The target is a ferric uptake regulator family protein.

Target sequence: METGSLLSEFFRAIQNNPCIGPSHVSFYAALIELQKEKGYKEPIVIKRIEVMSMARIAGISTYHRLLKDLVAGGYIRYEARFDRKGSRVYL

Starting binder sequence: GKSAFDKLFDLTIKVGADIEEKKEESGDEEFSYSDIVREALDYLYSRAGGEYDAELESQYEEAVKAAAESEEDWKDYIGDFVLQFMIQMEKNQ

The predicted pose of the binder on its target:
Amino acid sequence: METGSLLSEFFRAIQNNPCIGPSHVSFYAALIELQKEKGYKEPIVIKRIEVMSMARIAGISTYHRLLKDLVAGGYIRYEARFDRKGSRVYL
Amino acid sequence: GKSAFDKLFDLTIKVGADIEEKKEESGDEEFSYSDIVREALDYLYSRAGGEYDAELESQYEEAVKAAAESEEDWKDYIGDFVLQFMIQMEKNQ
């Protein structure tokens, strides 16, 4: 699936979810870009700091709120890892 | 209004922050951030309850261990665990 198609499908999926705002869009777009940078593979192995830097998220609490909303809405799957390799995201 | 996740996350972080503040006031040099994470996660279980789950127990111990190795990220470890807690509880329904 092309990266542009992923974003279009995301916008379609969130139409009726008022909990999803601009910061969530930035978060999701950062995940798409990180997937590209990491070879278009799933799971995308991410570290919090990579996502926060790219999506311009300033605080850890905000990061986790946005992540939770994306998971709860079914837009991504997330598998936390508590090691140096990073956590896993499926778009 | 706030979701159940947001309320649990905020309360869990507040417990950790209160413990951190007491550490600063007491000057307890043996205090560790793994203690903060453990107590916050114990609070999460006391507040939310939940079925015993071997995967969550393993992740609990991993989060506590991670806080001992990287003290700067204790809020991150709590947040990730609260998220995994909610995900696993949904699976067990």
């Amino acid at each position: 699936m092309e990266t542009g198609s992923l974003l279009s499908e995301f916008f379609r999926a969130i139409q009726n979810n008022p909990c999803i705002g601009p910061s969530h869009v930035s978060f999701y777009a950062a995940l798409i870009e990180l997937q590209k940078e990491k070879g278009y593979k799933e799971p995308i192995v991410i570290k919090r700091i990579e996502v926060m830097s790219m999506a311009r998220i300033a605080g850890i609490s905000t990061y986790h709120r946005l992540l939770k909303d994306l998971v709860a809405g079914g837009y991504i799957r997330y598998e936390a890892r508590f090691d140096r390799k990073g956590s896993r995201v499926y778009l | 209004g706030k979701s159940a996740f947001d309320k649990l996350f905020d309360l869990t972080i507040k417990v950790g922050a209160d413990i951190e503040e007491k550490k600063e006031e007491s000057g307890d040099e043996e205090f560790s951030y793994s203690d903060i994470v453990r107590e916050a996660l114990d609070y999460l279980y006391s507040r939310a309850g939940g079925e015993y789950d071997a995967e969550l127990e393993s992740q609990y111990e991993e989060a506590v261990k991670a806080a001992a190795e990287s003290e700067e990220d204790w809020k991150d470890y709590i947040g990730d665990f609260v998220l995994q807690f909610m995900i696993q509880m949904e699976k067990n329904q």

All structures and outcomes below reflect how a predictive model sees the interface, and none is a laboratory measurement.

## Step 1: positions 73 and 84

In the p.Asp73Tyr + p.Gln84Trp variant, predicted recognition of the target is far poorer than in the starting design, which remains the incumbent. Originally, binder loop residue Asp73 forms a salt bridge with target Arg48, while Gln84, in binder helix 4, hydrogen-bonds to the backbone of target Tyr78 and rests against Ala80. The variant cannot be placed reliably on the target. Two bulky aromatics may be hard to accommodate, but their effects cannot be separated.

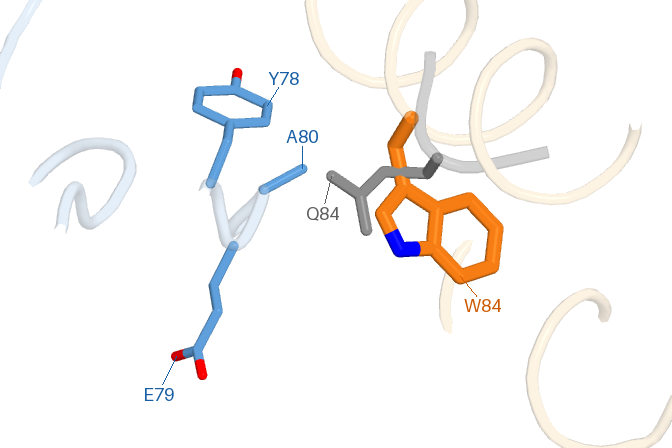
Close-up of p.Gln84Trp, with the old side chain in gray, the new one in orange and target Tyr78, Glu79 and Ala80 in blue. Only one of the repeated predictions is pictured each time, with dashes for its possible hydrogen bonds; only those that persist from model to model count as bonds in the text.

## Step 2: positions 13 and 73

Consider p.Ile13Met + p.Asp73Leu, which is predicted to improve binding and becomes the incumbent. Position 13, in binder helix 1, makes no persistent target contact with either residue. Leu73 gives up the salt bridge to target Arg48 and lies against target Arg84, whose aliphatic stem could suit a nonpolar neighbor. Also lost are the salt bridge from binder Asp6 to target Lys68 and the hydrogen bonds from binder Asp76 to target His64 and binder Gln84 to the target Tyr78 backbone. These polar contacts appear dispensable, although neither mutation can be credited alone.

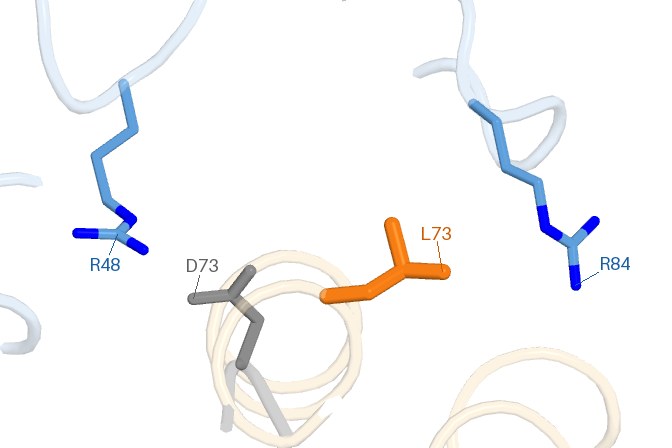
Close-up of p.Asp73Leu with target Arg48 and Arg84.

## Step 3: position 6

The p.Asp6Ser mutation in binder helix 1 favors binding to the target in the prediction and is carried forward. Asp6, now without its salt bridge, only grazes target Ser61 and Arg65, and serine does the same. The contacts do not explain the gain.

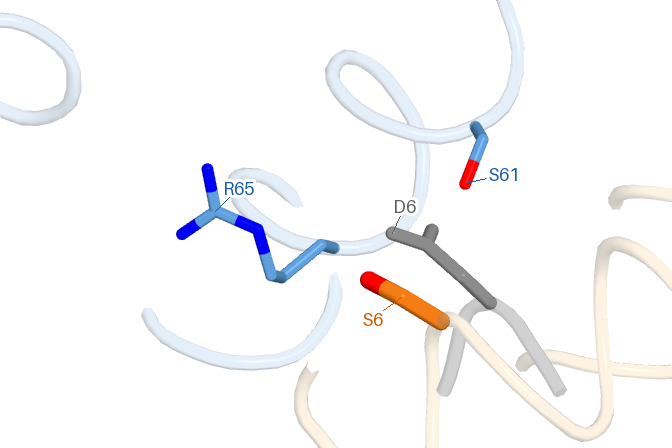
Close-up of p.Asp6Ser with target Ser61 and Arg65.

## Step 4: positions 76 and 83

p.Asp76Asn + p.Leu83Phe: a much worse binder by prediction, and the incumbent stands. Both positions lie in binder helix 4. Asp76 contacts target Arg48 and forms a salt bridge with it, while Leu83 nestles among target His64, Leu67, Lys68 and Tyr78. The variant has no dependable docked arrangement. Asparagine removes the charge that complements the arginine, and phenylalanine may crowd the site that holds leucine. Either could be responsible.

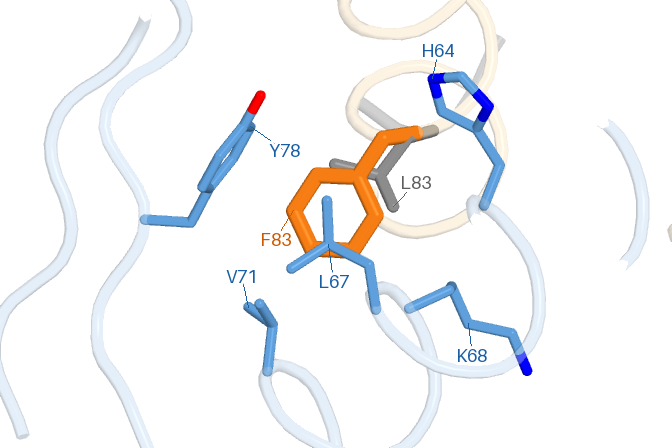
Close-up of p.Leu83Phe with target His64, Leu67, Lys68, Val71 and Tyr78.

## Step 5: positions 28, 70, 83 and 90

The combination p.Asp28Gly + p.Ser70Phe + p.Leu83Val + p.Glu90Ile is expected to weaken binding greatly and is not kept. In the incumbent, binder loop residue Asp28 has no lasting target contact, whereas Ser70, in another loop, touches and hydrogen-bonds to target Arg84. Glu90, in binder helix 4, forms a salt bridge with target Lys68. The mutations remove both polar side chains and shorten the one at position 83. With no credible complex modelled, the loss cannot be apportioned.

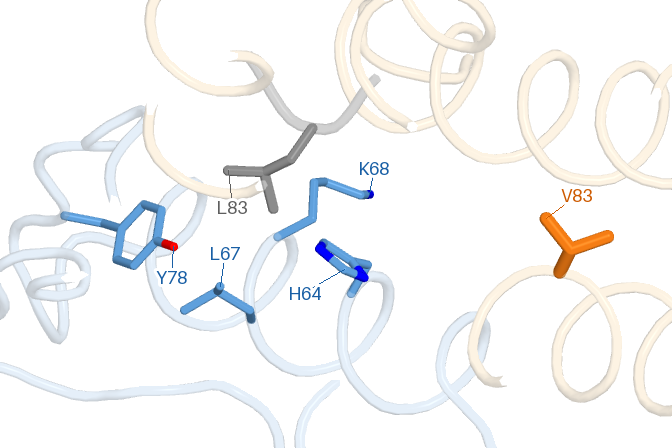
Close-up of p.Leu83Val with target His64, Leu67, Lys68 and Tyr78.

## Step 6: position 83

In the p.Leu83Val variant, computed recognition of the target is far poorer than in the incumbent, so leucine stays. The shorter valine retains target His64 and Lys68 but no longer reaches Leu67 or Tyr78.

Elsewhere, binder Lys75 gains contact with target Ile60, and binder Tyr77 meets target Asp83 and hydrogen-bonds to its backbone. Binder Asp10 loses its hydrogen bond to target Ser61, Gln59 leaves target Phe82, and Glu69 loses a backbone hydrogen bond with target Arg84. In this sequence background, the smaller side chain seems to let the binder settle less favorably.

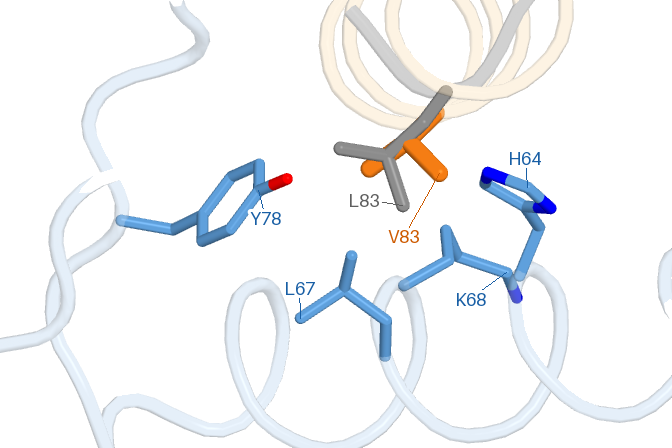
Close-up of p.Leu83Val with target His64, Leu67, Lys68 and Tyr78.

## Step 7: positions 62 and 90

Consider p.Glu62Met + p.Glu90Asp, which sharply worsens predicted binding and is discarded. Glu62, in binder helix 3, lies against target Phe82, and binder Glu90 pairs with target Lys68. The variant's position on the target is uncertain. Aspartate keeps the negative charge but is one methylene shorter, so it may not reach the lysine. A cost from the methionine cannot be excluded.

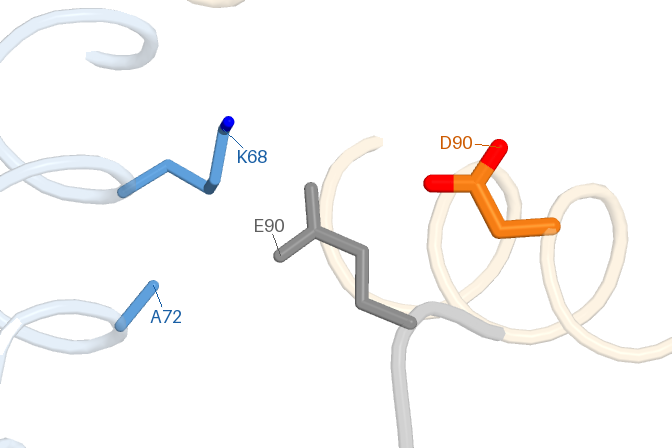
Close-up of p.Glu90Asp with target Lys68 and Ala72.

## Step 8: positions 75 and 77

The pair p.Lys75Met + p.Tyr77Lys, in binder helix 4, strongly disfavors modelled binding and is not retained. In the incumbent, Lys75 only brushes target Ile60, while Tyr77 sits against target Phe82. No well-defined complex emerges for the variant. Replacing an aromatic partner of Phe82 with a flexible, charged chain is a plausible cause, though it is not tested alone.

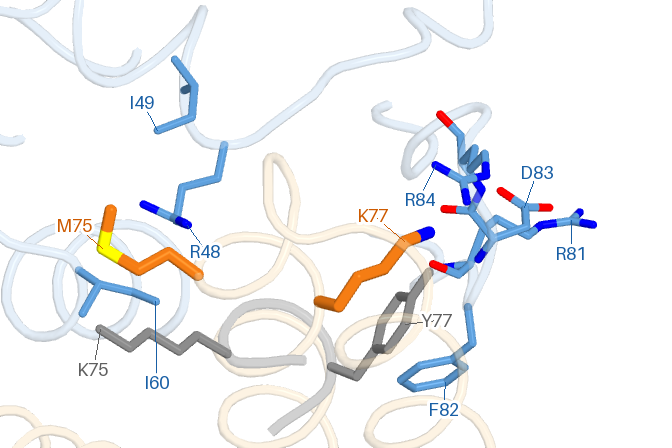
Close-up of p.Lys75Met + p.Tyr77Lys with target residues including Arg48, Ile60 and Phe82.

## Step 9: positions 3, 6, 79 and 90

p.Ser3Gln + p.Ser6Thr + p.Gly79Leu + p.Glu90Asp: a far worse predicted binder, leaving the incumbent in place. Binder Ser3, in the N-terminal loop, makes marginal contact with target Arg65, as Ser6 does with Ser61 and Arg65. Gly79, in binder helix 4, just meets target His64. The variant does not dock convincingly. Leucine may obstruct the close approach that glycine allows, and aspartate again shortens the partner of target Lys68, but no single cause is isolated.

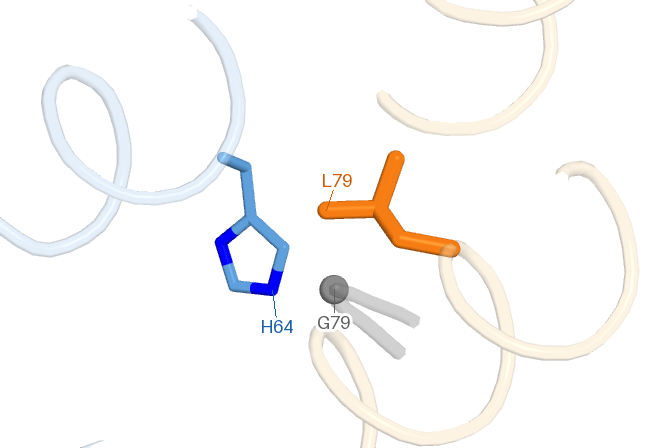
Close-up of p.Gly79Leu with target His64.

## Step 10: position 79

The lone mutation p.Gly79Ser in the binder greatly weakens predicted binding, and glycine is retained. Serine turns a glancing contact with target His64 into close packing and a hydrogen bond, but neighboring binder Asp80 loses its backbone hydrogen bond with the same histidine. Even a small side chain may therefore disturb how His64 sits against helix 4, a reading that also fits the leucine variant. An added hydrogen bond need not be a net gain.

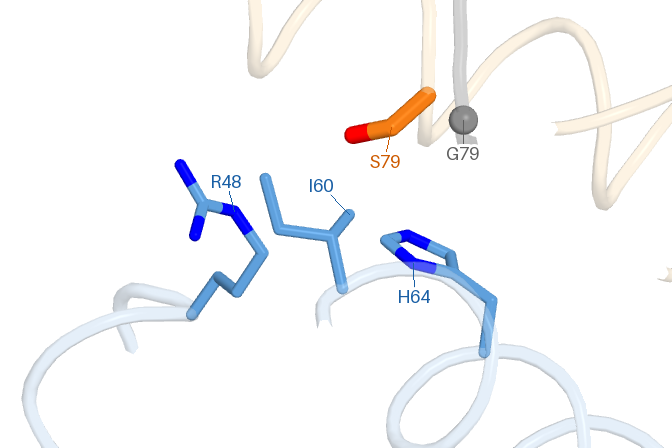
Close-up of p.Gly79Ser with target Arg48, Ile60 and His64.

## Step 11: position 90

In the p.Glu90Ile variant, recognition of the target is predicted to be much poorer than in the incumbent, which is kept. Isoleucine cannot reproduce the salt bridge from binder Glu90 to target Lys68, and no trustworthy binding mode is found. This mutation alone could account for the result of step 5. Together with the aspartate variants, it suggests that both charge and reach matter here.

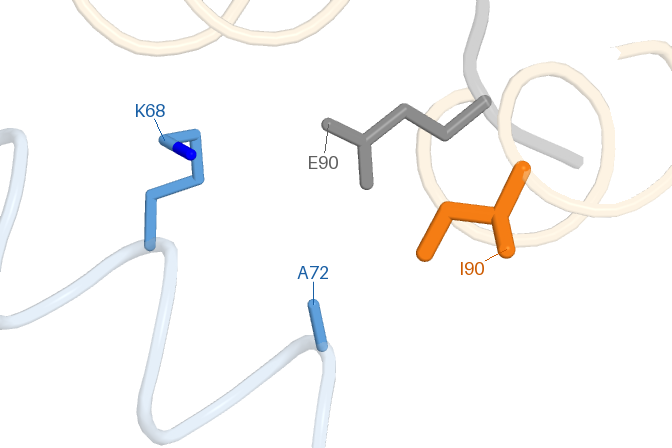
Close-up of p.Glu90Ile with target Lys68 and Ala72.

## Step 12: position 59

Consider p.Gln59Pro, which tends to worsen binding in the model and is set aside. Gln59, in binder helix 3, rests against target Phe82, whereas proline makes only slight contact. Proline also lacks the backbone NH used in helical hydrogen bonding, so the cost may reflect local strain as well as lost packing.

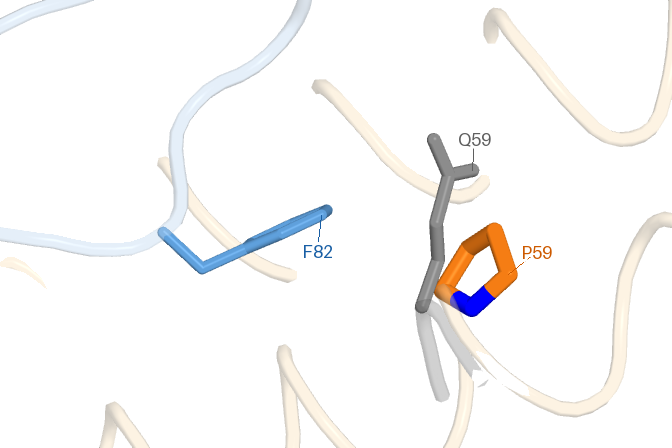
Close-up of p.Gln59Pro with target Phe82.

## Step 13: positions 69 and 83

The pair p.Glu69Lys + p.Leu83Glu heavily disfavors computed binding, so the incumbent is unchanged. Glu69, in binder helix 3, shares a backbone hydrogen bond with target Arg84, and lysine would bring a like charge near that arginine. Glutamate at binder position 83 would put a carboxylate in the partly nonpolar site beside target Leu67 and Tyr78. Both explanations are tentative, since the variant adopts no reliable bound orientation.

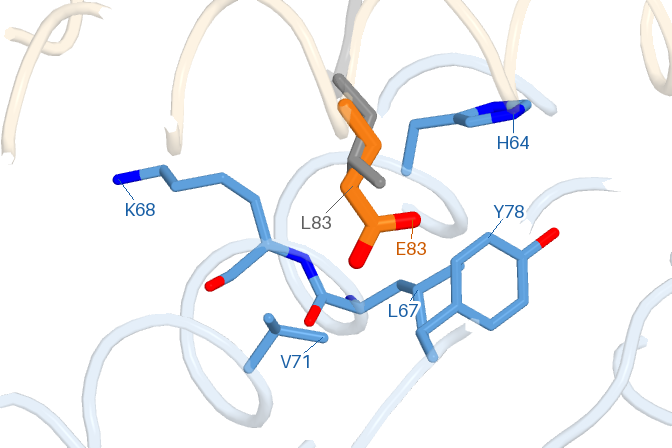
Close-up of p.Leu83Glu with target His64, Leu67, Lys68, Val71 and Tyr78.

## Step 14: positions 5, 72, 84 and 87

p.Phe5Ser + p.Glu72Asp + p.Gln84Ile + p.Ile87Val: a much worse binder in the model, and not adopted. In the incumbent, Phe5 of helix 1 covers target His64, Arg65 and Lys68, and loop residue Glu72 forms a salt bridge with target Arg84. In binder helix 4, Gln84 meets target Ala80 and Ile87 meets target Val71. The variant's docking is unresolved. Shortening the side chains at 5, 72 and 87 probably sacrifices packing and reach, but individual effects are unknown.

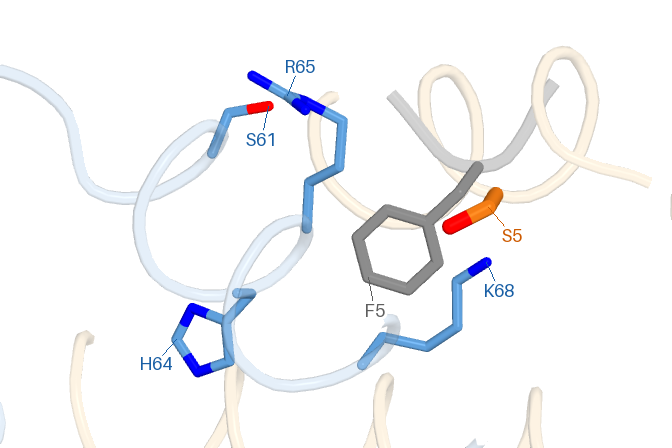
Close-up of p.Phe5Ser with target Ser61, His64, Arg65 and Lys68.

## Step 15: positions 5, 9, 58 and 59

The set p.Phe5Ser + p.Phe9Val + p.Ser58Glu + p.Gln59Pro is predicted to weaken binding severely and is dropped. Binder Phe9 lies against target Ile60, Ser61 and His64, adjoining Phe5 along the same target helix. Ser58, in binder helix 3, has no stable target contact. The variant cannot be positioned with confidence. Because the proline alone costs less in step 12, the other mutations probably contribute, most plausibly through loss of the aromatic rings.

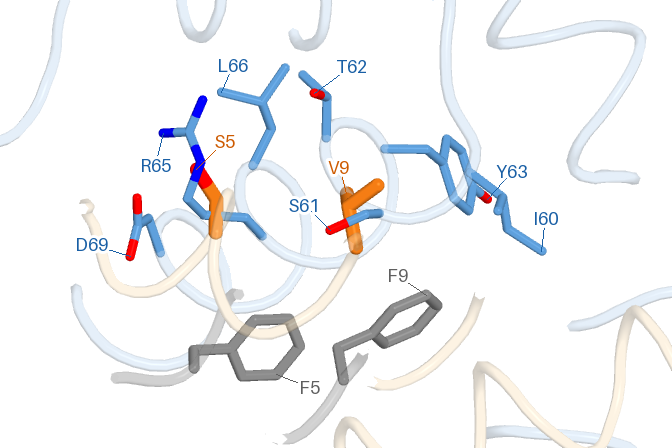
Close-up of p.Phe5Ser + p.Phe9Val with target residues including Ile60, Ser61 and Arg65.

## Step 16: position 66

In the p.Ala66Phe variant, modelled recognition of the target is far poorer than in the incumbent, and alanine stays. Ala66, in binder helix 3, touches target Phe82. Phenylalanine keeps that contact and adds target Asp83. However, binder Ser70 loses both its packing and its hydrogen bond with target Arg84, and binder Glu72 loses its salt bridge to that residue. The larger ring may push the target loop away from these partners.

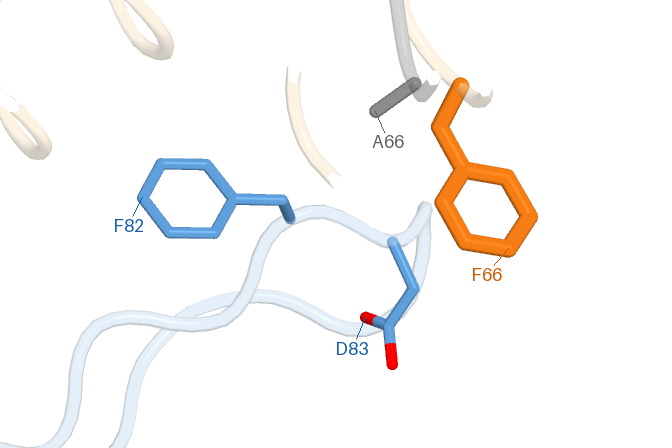
Close-up of p.Ala66Phe with target Phe82 and Asp83.

## Step 17: positions 28, 45, 75 and 83

Consider p.Asp28Gly + p.Tyr45Ile + p.Lys75Gln + p.Leu83Val, which improves predicted binding and replaces the incumbent. Binder positions 28 (loop) and 45 (helix 2) make no consistent target contact before or after, and Gln75 skims target Ile60 as lysine did. Val83 contacts target His64, Leu67 and Lys68 but not Tyr78, while binder Ile87 gains contact with target Lys68.

Valine alone is strongly unfavorable in step 6, where it misses Leu67, so its effect evidently depends on the accompanying mutations. They may alter how the helices sit, but the contacts do not reveal which one matters.

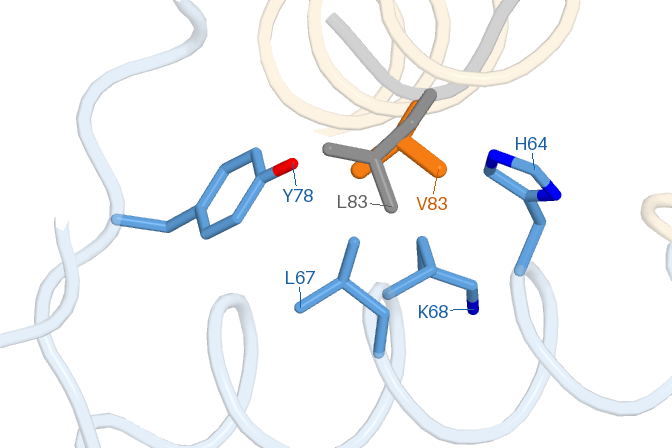
Close-up of p.Leu83Val with target His64, Leu67, Lys68 and Tyr78.

## The resulting design

The best design overall is that of step 17, which carries p.Asp6Ser + p.Ile13Met + p.Asp28Gly + p.Tyr45Ile + p.Asp73Leu + p.Lys75Gln + p.Leu83Val. Its interface is modelled with confidence, and its predicted binding is far better than that of the starting design.

Final binder sequence: GKSAFSKLFDLTMKVGADIEEKKEESGGEEFSYSDIVREALDYLISRAGGEYDAELESQYEEAVKAAAESEELWQDYIGDFVVQFMIQMEKNQ

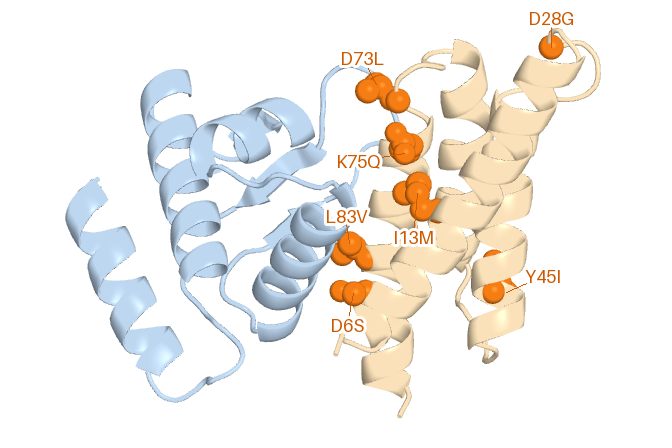
The whole final complex, with the target in pale blue, the binder in pale orange and side chains that differ from the start as orange spheres.

## What the predictions favor

Along the target helix spanning Ile60 to Val71, the predictions favor nonpolar coverage: aromatics at binder positions 5 and 9, isoleucine at 87 and an aliphatic residue at 83. Leucine suits 83, and valine does so only with the accompanying mutations of step 17. Glycine at binder position 79 appears to leave room for target His64. Binder Asp80, never varied, hydrogen-bonds to target His64, Tyr78 and Ser87.

Target Phe82 is surrounded by binder Gln59, Glu62, Ala63, Ala66 and Tyr77, with a small residue preferred at 66. Nearby, target Arg84 is held by binder Glu69, Ser70, Glu72 and Leu73. Acidic binder residues complement the basic target surface: Glu90 with Lys68, Asp76 with Arg48 and Glu72 with Arg84. Of these, only Glu90 is tested alone, and acids are not needed at binder positions 6 or 73.

The predictions argue against added bulk at binder positions 66 and 79, proline at 59 and loss of the glutamate at 90. Evidence against shrinking Phe5 and Phe9, neutralizing Asp76, or placing a charge at 77 or 83 is weaker because it comes only from combined mutations.